Mutating an antibody Fv against a bacterial heavy-metal resistance protein

The starting design is an antibody Fv whose two chains sit along a helical face of a bacterial heavy-metal resistance protein. Every binding outcome here comes from a prediction about the interface, and the structures too are computed, not measured.

Target: MRLVLLIGALALSATTTLAAQPTAGPPGRPQPPDPLGESFFPPELIMSHQAELALQETQRATIMTELQQAQAKFVELQWRMSAEAERLAKLLQPTTVNEAQALEQIDRTLAVEREIKRAQVALLIRIKNVLTTQQQAKLAALRRGG

Starting design: VH: EVQLVESGGGLVKPGGSLKLSCTASGFTVSDYSMSWVRQTPEKRLEWVAFILKEEDYTYYPDTVKGRFTISRDNAENTLYLQMSSLKSEDTAIYYCARDDKGVMAYWGLGTTLTVSS VL: DIQMTQSPSSLSASLGGRVTITCKASQDIRYLLAWYQHKPGKGPRLLIHYTELLQPGIPSRFSGSGSGRDYSFSISNLEPEDVATYYCLQNKNGFSFGAGTKLELK

Structure prediction before any mutation:
Amino acid sequence: MRLVLLIGALALSATTTLAAQPTAGPPGRPQPPDPLGESFFPPELIMSHQAELALQETQRATIMTELQQAQAKFVELQWRMSAEAERLAKLLQPTTVNEAQALEQIDRTLAVEREIKRAQVALLIRIKNVLTTQQQAKLAALRRGG
Amino acid sequence: EVQLVESGGGLVKPGGSLKLSCTASGFTVSDYSMSWVRQTPEKRLEWVAFILKEEDYTYYPDTVKGRFTISRDNAENTLYLQMSSLKSEDTAIYYCARDDKGVMAYWGLGTTLTVSS
Amino acid sequence: DIQMTQSPSSLSASLGGRVTITCKASQDIRYLLAWYQHKPGKGPRLLIHYTELLQPGIPSRFSGSGSGRDYSFSISNLEPEDVATYYCLQNKNGFSFGAGTKLELK
């Protein structure tokens, strides 16, 4: 599942747009910059093209270690997000909702979402920094389809 | 040295209740996520309860939700599994396990629950 | 819900030999796959996590590999203490175990 379990305005307003990509905008206007998509390489792209990249065993081992550490953290954060979502649901269930308590709970949920985003970006940076200039150029070409 | 010792298993009739204990040593139970896992007579392993480190968030598979409750007592350094409305399908060896880096890395020896008439 | 299909259910091999056990997930589990050894009267023992990373103290004759939905576990140079039941576990979403593989020596 994507890390778009955000209880932000976009997630609420897009409750029925489950197939929509985050970068999709209205027709006829420029897409906002996507620094993650333009500057970073998904681990799946790297690992599925290891031979084409001439990925050395030391680079592969480093990437696998970074992936393991990041995935262990994401598993923990996913459990924490589930806890925050349950707390919010309980606060919103009554016919009269305490606004101050509900908004404090929203802040707790956003803090976990911030941790998830920071961990995702940190992983992408660490993986990019393992790759040579030539490997990154090859990955950019592969992302364009050739 | 990390050790986990389960106790409290026994023979219970269908519809009955039982509380299992897991006493920890070498670490503080609230510092780690913990789980209960059971091994059925058919030798299948089934996860049945999870409690998040440092929080009271718990999670259960549908097969036991509403019947089983995981909890911990930090003063006794002990994890619990309260089971109610027991069925013959709950007959198993029950293990407690401590999470390390997203996997259940340390396990006890287990305690046996038998649910039969 | 992620189902794990483990094969074979049992196998028999000679000392010094090599065996391979496989697990297939019902969906992509992104390397979040562990292997356990279980002997009667003991708790399960974690051998490998994140597809291929050996736990401290586990001999290098145990190995794991795989990606996506398809994962493999191998024991080379089989020893008498390897007689056990082996399980895979996915930890991508909750926890799901394979059905187990009972290893016996000829």
């Amino acid at each position: 599942m994507r890390l778009v379990l955000l209880i932000g305005a976009l997630a609420l307003s897009a409750t029925t747009t489950l197939a929509a990509q985050p970068t999709a905008g209205p027709p006829g206007r420029p897409q906002p910059p996507d620094p993650l998509g333009e500057s970073f390489f998904p681990p799946e792209l790297i690992m599925s093209h290891q031979a084409e990249l001439a990925l050395q065993e030391t680079q592969r081992a480093t990437i696998m270690t970074e992936l393991q550490q990041a995935q262990a953290k994401f598993v923990e954060l996913q459990w924490r997000m589930s806890a925050e979502a349950e707390r919010l649901a309980k606060l919103l269930q009554p016919t009269t909702v305490n606004e101050a308590q509900a908004l404090e709970q929203i802040d707790r949920t956003l803090a976990v979402e911030r941790e998830i985003k920071r961990a995702q970006v940190a992983l992408l940076i660490r993986i990019k920094n393992v790759l040579t200039t030539q490997q990154q150029a090859k990955l950019a070409a592969l992302r364009r389809g050739g | 040295e990390v050790q986990l010792v389960e106790s409290g298993g026994g023979l219970v009739k269908p519809g009955g209740s039982l509380k299992l204990s897991c006493t920890a040593s070498g670490f503080t139970v609230s510092d780690y996520s913990m789980s209960w896992v059971r091994q059925t007579p058919e030798k299948r392993l089934e996860w049945v309860a999870f409690i998040l480190k440092e929080e009271d968030y718990t999670y259960y598979p549908d097969t036991v939700k509403g019947r089983f409750t995981i909890s911990r007592d930090n003063a006794e350094n002990t994890l619990y599994l309260q089971m109610s409305s027991l069925k013959s399908e709950d007959t198993a060896i029950y293990y407690c396990a401590r999470d390390d880096k997203g996997v259940m890395a340390y396990w006890g020896l287990g305690t046996t629950l038998t649910v039969s008439s | 819900d992620i189902q794990m299909t483990q094969s074979p259910s049992s196998l028999s091999a000679s000392l010094g030999g090599r065996v391979t056990i496989t697990c297939k997930a019902s969906q992509d589990i992104r390397y979040l796959l562990a292997w356990y050894q279980h002997k009667p009267g003991k708790g399960p023992r974690l051998l490998i996590h994140y597809t291929e990373l050996l736990q401290p103290g586990i001999p290098s004759r145990f190995s794991g590999s795989g990606s996506g939905r398809d994962y493999s576990f191998s024991i080379s140079n089989l020893e008498p203490e390897d007689v056990a039941t082996y399980y895979c576990l996915q930890n991508k979403n909750g926890f799901s175990f394979g059905a187990g593989t009972k290893l016996e020596l000829k």

Numbering is sequential along each chain. Heavy-chain Phe50, Leu52, Tyr57 and Tyr59 gather around target Trp79. Nearby, heavy-chain Lys53 forms a salt bridge with target Glu76, and heavy-chain Glu55 pairs with target Arg80 and Arg87. Further along, light-chain Tyr50 lies across target Met64, Leu67, Gln68 and Gln71. Each variant is made from, and compared with, the best design so far, called the baseline.

What do heavy-chain Y57F and K101L do together? Tyr57 rests against target Trp79, Ser82, Ala83 and Glu86, while Lys101 grazes target Gln68 and Ala72.

Result: Predicted binding is reduced, and no reliable pose emerges. Both mutations remove polar groups, but their effects cannot be separated here.

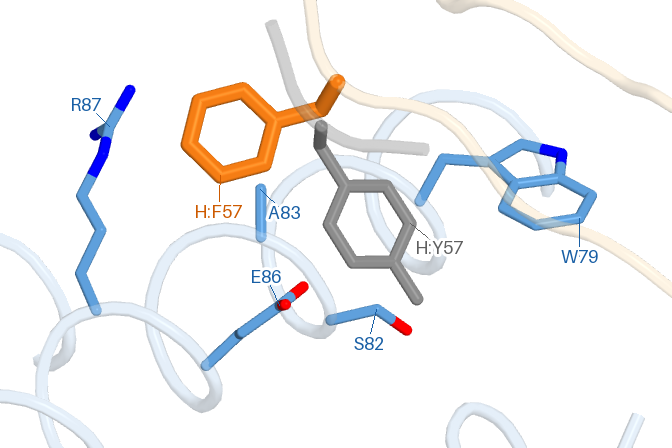
Heavy-chain Y57F, old side chain gray and new orange, with target Trp79, Ser82, Ala83, Glu86 and Arg87 in blue. These views use one predicted model apiece and draw its polar contacts as dashes; the description keeps to bonds found in a majority of the models.

What about light-chain N91Y, which enlarges an asparagine that just reaches target Val75?

Result: Predicted binding is essentially unchanged, so the baseline stays. The tyrosine also only brushes Val75, but the pose shifts. Heavy-chain Trp47 replaces Leu52 against target Trp79, and heavy-chain Tyr57 gains hydrogen bonds as Glu55 on the same chain loses salt bridges. These changes may cancel out.

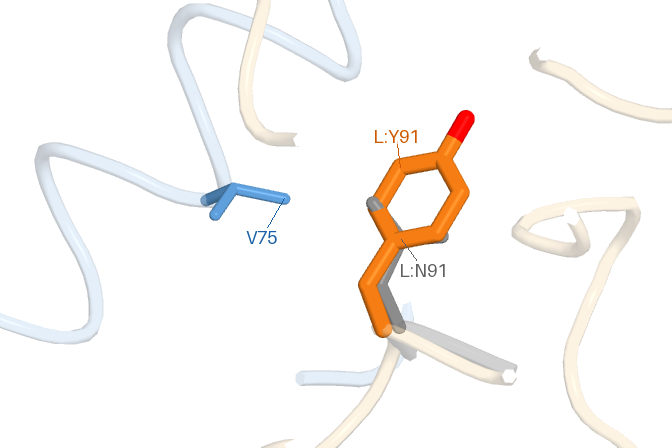
Light-chain N91Y beside target Val75.

How does heavy-chain K101W fare with light-chain L32Y? The lysine skims target Gln68 and Ala72, and the leucine sits against target Gln71.

Result: This pair reduces predicted binding. The larger rings may crowd the helix, though there is no dependable structure to check.

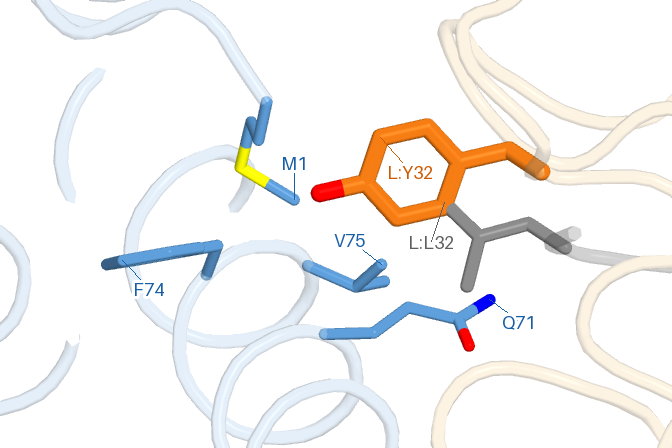
Light-chain L32Y with target Met1, Gln71, Phe74 and Val75.

Do light-chain Y31F and K92S matter? Tyr31 has only marginal contact with target Met47, as does Lys92 with target Gln78.

Result: Predicted binding drops, and the Fv's placement becomes uncertain. Such faint starting contacts do not explain the loss.

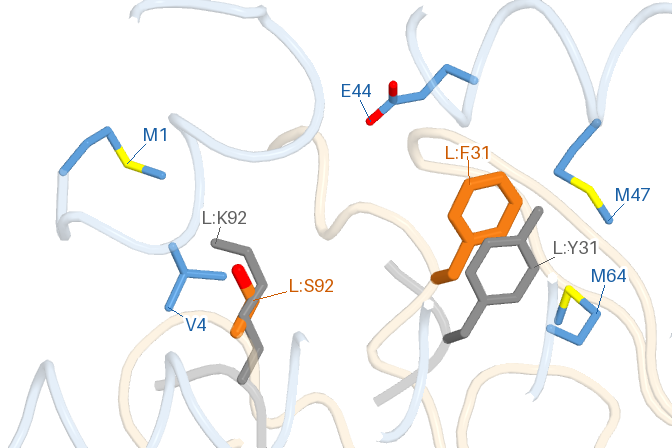
Light-chain Y31F and K92S, with target residues including Glu44, Met47 and Met64.

What happens with heavy-chain Y57A and light-chain R30K? Tyr57 covers the target patch from Trp79 to Glu86, and Arg30 forms a salt bridge with target Glu44.

Result: The variant has reduced predicted binding and no trustworthy pose. Lysine keeps the charge whereas alanine removes a whole ring, making Y57A the likelier, though unproven, cause.

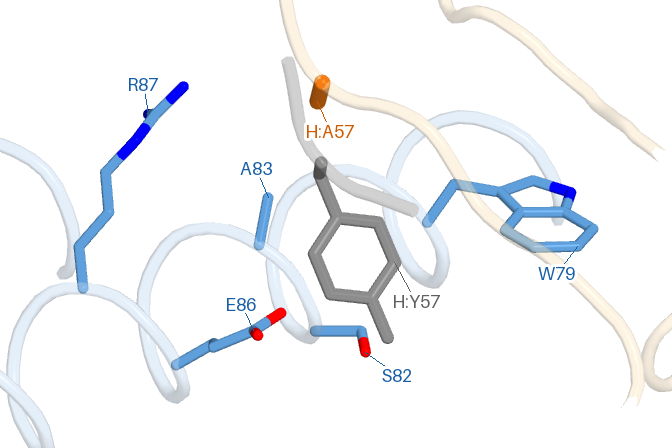
Heavy-chain Y57A with target Trp79, Ser82, Ala83, Glu86 and Arg87.

What does heavy-chain F50L do, where phenylalanine meets target Trp79?

Result: It reduces predicted binding and leaves the pose unresolved. Leucine is still hydrophobic, so the tryptophan probably favors the size and flat face of an aromatic partner here.

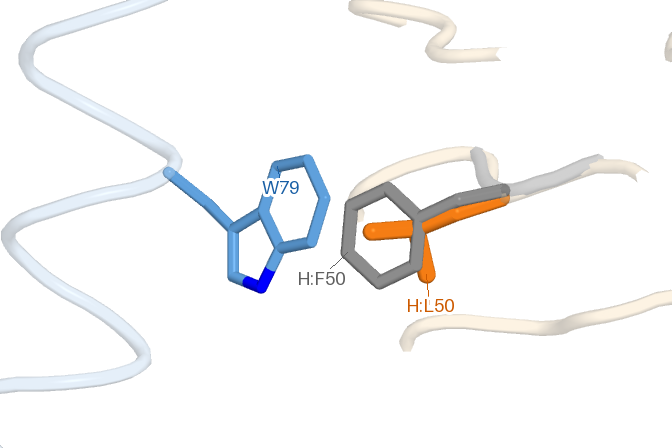
Heavy-chain F50L laid onto the baseline pose, beside target Trp79.

And light-chain Y50E, at the tyrosine spanning target Met64, Leu67, Gln68 and Gln71?

Result: Predicted binding falls, with no clear docking arrangement. Glutamate likely fails to replace the ring's broad surface, and its charge is a poor match for methionine and leucine.

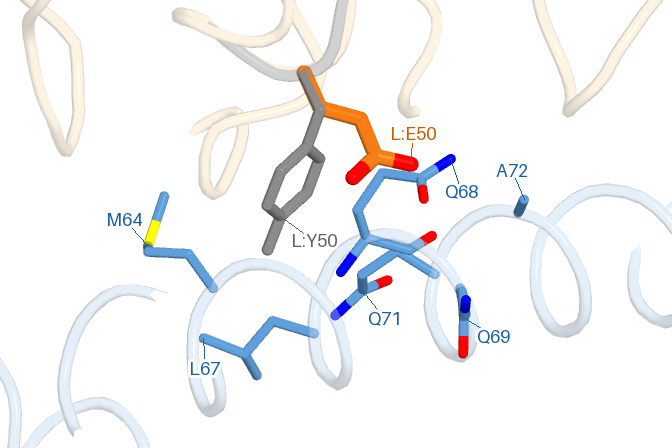
Light-chain Y50E laid onto the baseline pose, with target residues including Met64, Leu67, Gln68 and Gln71.

What if light-chain K92S comes with light-chain Y31L? Lys92 and Tyr31 lie at the fringe, near target Gln78 and Met47 respectively.

Result: Predicted binding is reduced and the pose is uncertain. K92S is common to both variants at these positions, but both also remove Tyr31, so either change could be responsible.

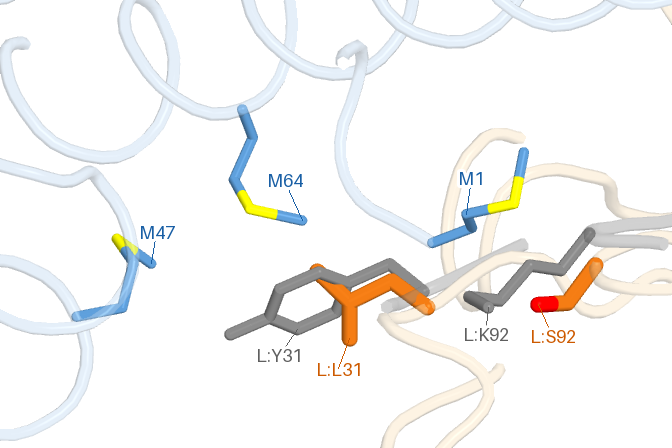
Light-chain K92S and Y31L laid onto the baseline pose, with target Met1, Met47 and Met64.

How do heavy-chain Y59F and light-chain R30S affect things? Tyr59 leans on target Trp79, and Arg30 pairs with target Glu44.

Result: Predicted binding is improved, and both mutations enter the baseline. Phe59 contacts target Ser82 and Ala83 as well as Trp79, while Ser30 has no steady partner. The pose shifts, bringing heavy-chain Trp47 onto Trp79. Heavy-chain Tyr57 leaves Trp79 and Ser82 to hydrogen-bond with target Glu84 and Arg87, and heavy-chain Glu55 loses its bridge to Arg87. Dropping the hydroxyl may let the ring settle closer to the helix, although R30S could also contribute.

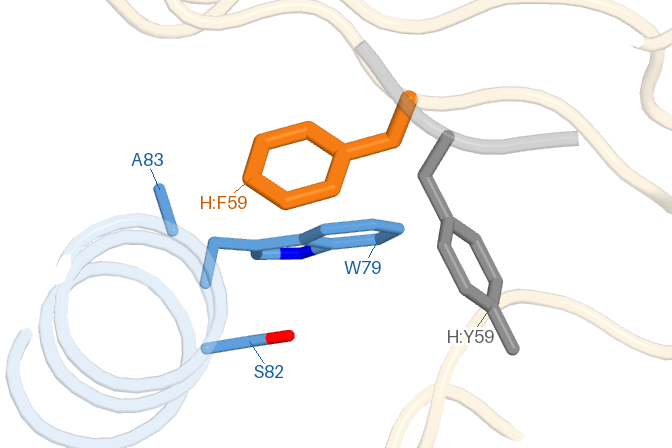
Heavy-chain Y59F with target Trp79, Ser82 and Ala83.

What does heavy-chain K101L do alone, now that Lys101 lies against target Gln68?

Result: Predicted binding is about the same, and lysine stays. Leucine makes the same contact, suggesting that the charge matters little. This also casts suspicion on heavy-chain Y57F in the first variant, although the baseline differs.

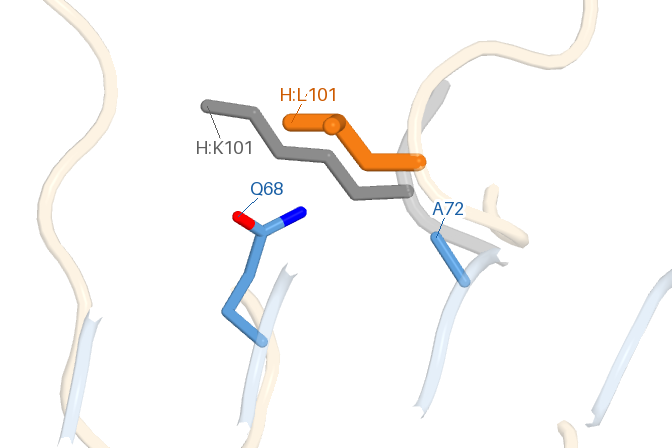
Heavy-chain K101L with target Gln68 and Ala72.

What follows from heavy-chain G102Y with light-chain Y31H? Gly102 only just reaches target Val75, and Tyr31 brushes target Glu44 and Met47.

Result: Predicted binding is reduced, without a reliable model of the complex. Tyrosine may be too large for the glycine's space, but Y31H could share the blame.

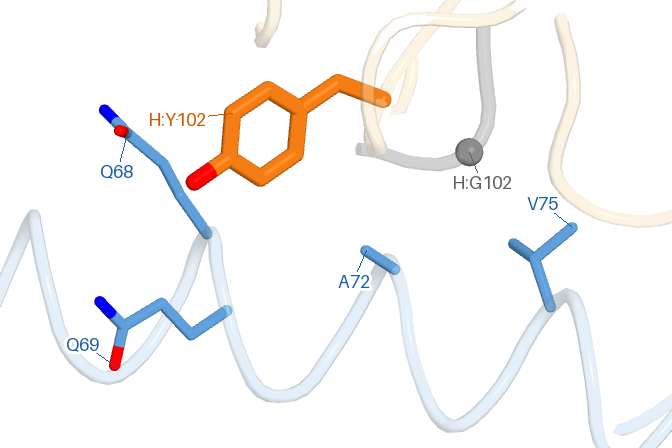
Heavy-chain G102Y with target Gln68, Gln69, Ala72 and Val75.

How about heavy-chain F59W and G102V? Phe59 covers target Trp79, Ser82 and Ala83, while Gly102 grazes target Val75.

Result: Predicted binding falls sharply, and the Fv cannot be placed with confidence. Both mutations add bulk near the helix, so crowding at either site is plausible.

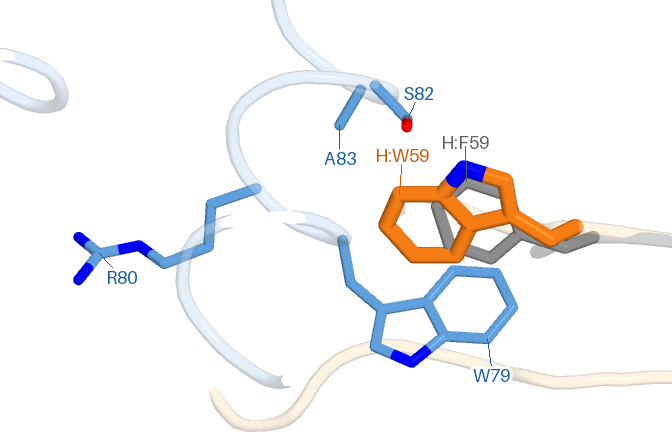
Heavy-chain F59W with target Trp79, Arg80, Ser82 and Ala83.

What does heavy-chain G102A do at that same glycine near target Val75?

Result: It improves predicted binding and is carried forward. Ala102 nestles against target Ala72 and Val75. With no other mutation involved, the gain belongs to the alanine, whose methyl group probably fills a small hydrophobic gap.

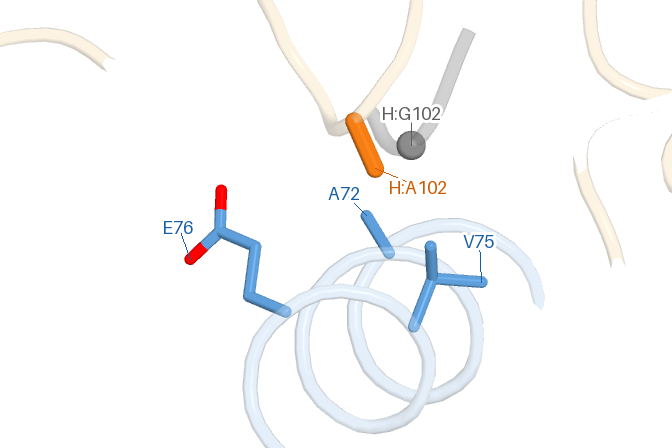
Heavy-chain G102A with target Ala72, Val75 and Glu76.

What about heavy-chain A102N with light-chain L53S? Ala102 contacts target Ala72 and Val75, and Leu53 rests on target Gln68.

Result: Predicted binding is greatly reduced, and no convincing pose remains. Asparagine may force a polar group into a tight nonpolar spot, while serine may give up the leucine's packing.

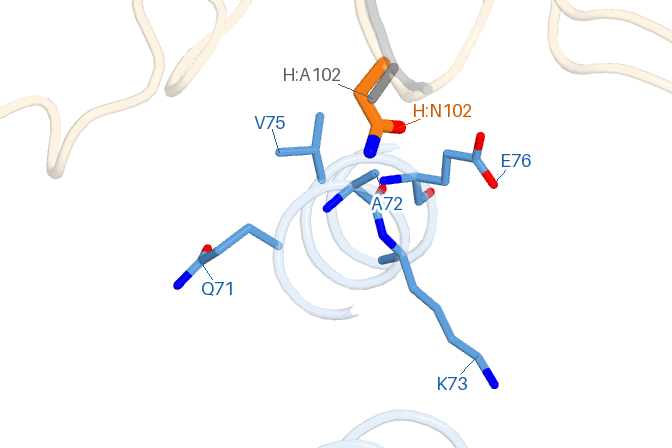
Heavy-chain A102N laid onto the baseline pose, with target residues including Ala72 and Val75.

How does light-chain N91Y behave alongside light-chain G94A? Asn91 lightly touches target Val75, and Gly94 lightly touches target Trp79.

Result: Predicted binding improves, and the pair joins the baseline. Both contacts remain faint and do not explain the gain. N91Y alone is neutral in the starting design, so the benefit could come from alanine stiffening the loop, from the combination or from the changed baseline.

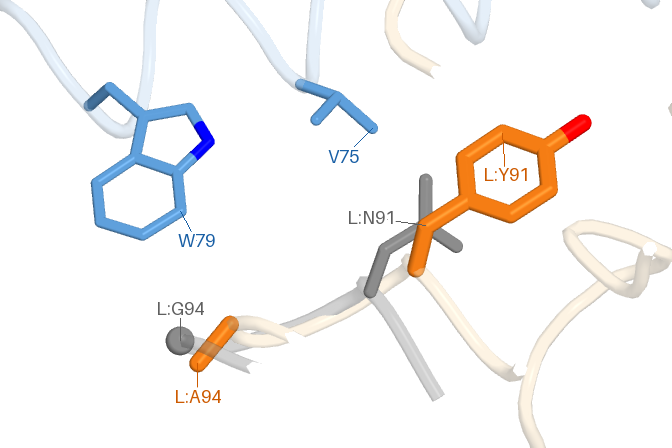
Light-chain N91Y and G94A with target Val75 and Trp79.

What if heavy-chain F59Y and light-chain S30R restore the starting residues? Phe59 now sits against target Trp79 and Ala83, and Ser30 skims target Arg2 and Gln71.

Result: The reversal reduces predicted binding. Tyr59 keeps Trp79 but loses Ala83, and Arg30 merely brushes Gln71 without regaining its salt bridge. This fits a preference for a hydroxyl-free ring beside Ala83, though the two positions again change together.

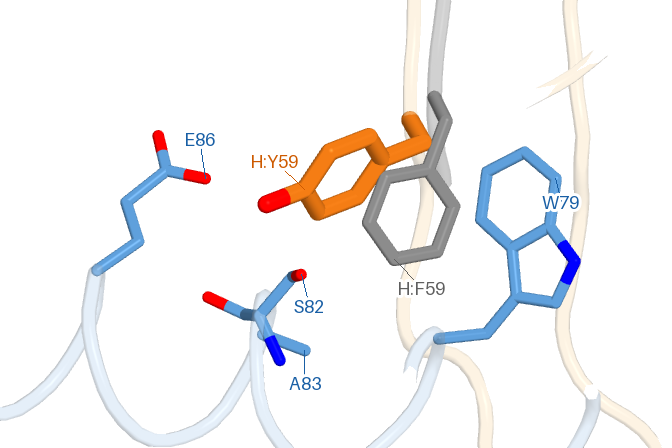
Heavy-chain F59Y with target Trp79, Ser82, Ala83 and Glu86.

What comes of heavy-chain F59S with light-chain L32Y? Phe59 contacts target Trp79 and Ala83, and Leu32 now meets target Val75.

Result: There is a large reduction in predicted binding. Ser59 retains only Trp79, while Tyr32 reaches target Gln71 as well as Val75. The pose shifts, and heavy-chain Tyr57 and Glu55 lose their links to target Glu84 and Arg108 respectively. New packing elsewhere apparently cannot compensate, and either mutation could drive the shift.

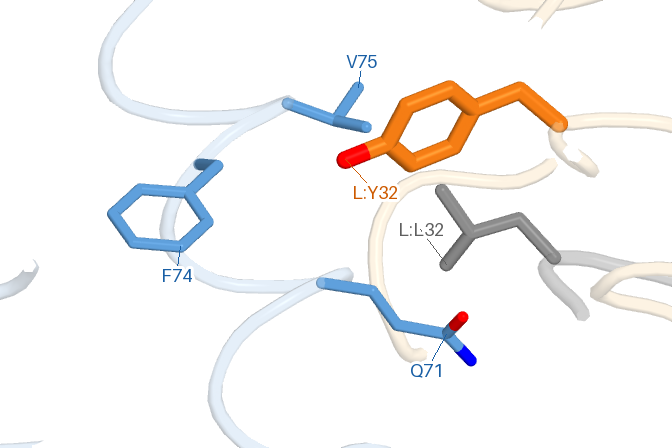
Light-chain L32Y with target Gln71, Phe74 and Val75.

The best design carries heavy-chain Y59F and G102A with light-chain R30S, N91Y and G94A. Its predicted binding is greatly improved over the start, and its interface is modelled with moderate confidence.

Final design: VH: EVQLVESGGGLVKPGGSLKLSCTASGFTVSDYSMSWVRQTPEKRLEWVAFILKEEDYTFYPDTVKGRFTISRDNAENTLYLQMSSLKSEDTAIYYCARDDKAVMAYWGLGTTLTVSS VL: DIQMTQSPSSLSASLGGRVTITCKASQDISYLLAWYQHKPGKGPRLLIHYTELLQPGIPSRFSGSGSGRDYSFSISNLEPEDVATYYCLQYKNAFSFGAGTKLELK

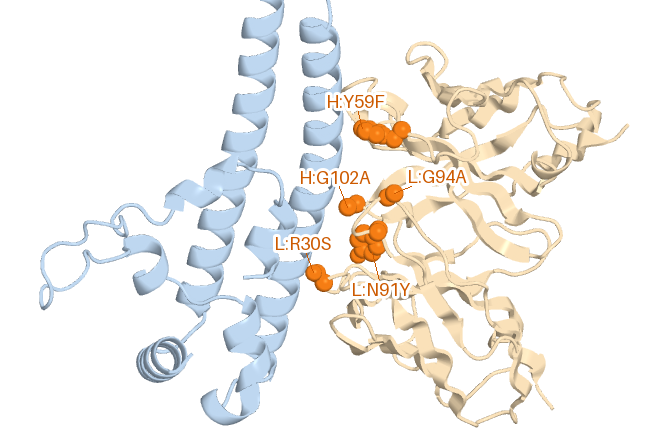
The final complex, target pale blue and binder pale orange, with side chains that differ from the start as orange spheres.

The predictions favor a largely aromatic enclosure for target Trp79, built from heavy-chain Trp47, Phe50, Leu52 and Phe59 and light-chain Phe95. Phenylalanine beats leucine at heavy-chain position 50. It also looks best at heavy-chain position 59, although every comparison there includes a second mutation. Along the helix, the predictions favor a small nonpolar alanine at heavy-chain position 102, facing target Ala72 and Val75, and the broad ring of light-chain Tyr50 over the target stretch from Met64 to Gln71.

Polar contacts border this core. Heavy-chain Tyr57 hydrogen-bonds with target Glu84, Arg87 and Arg108. Heavy-chain Lys53 and Glu55 pair with target Glu76 and Arg108, and light-chain Asp28 and Glu52 with target Arg2 and Arg60, though these salt bridges are not tested directly.

The clearest things to avoid are losing the ring of heavy-chain Phe50 and putting an acid in place of light-chain Tyr50. Paired mutations also argue, less firmly, against anything larger than alanine at heavy-chain position 102 and against replacing heavy-chain Tyr57 or light-chain Tyr31, Leu32 and Lys92.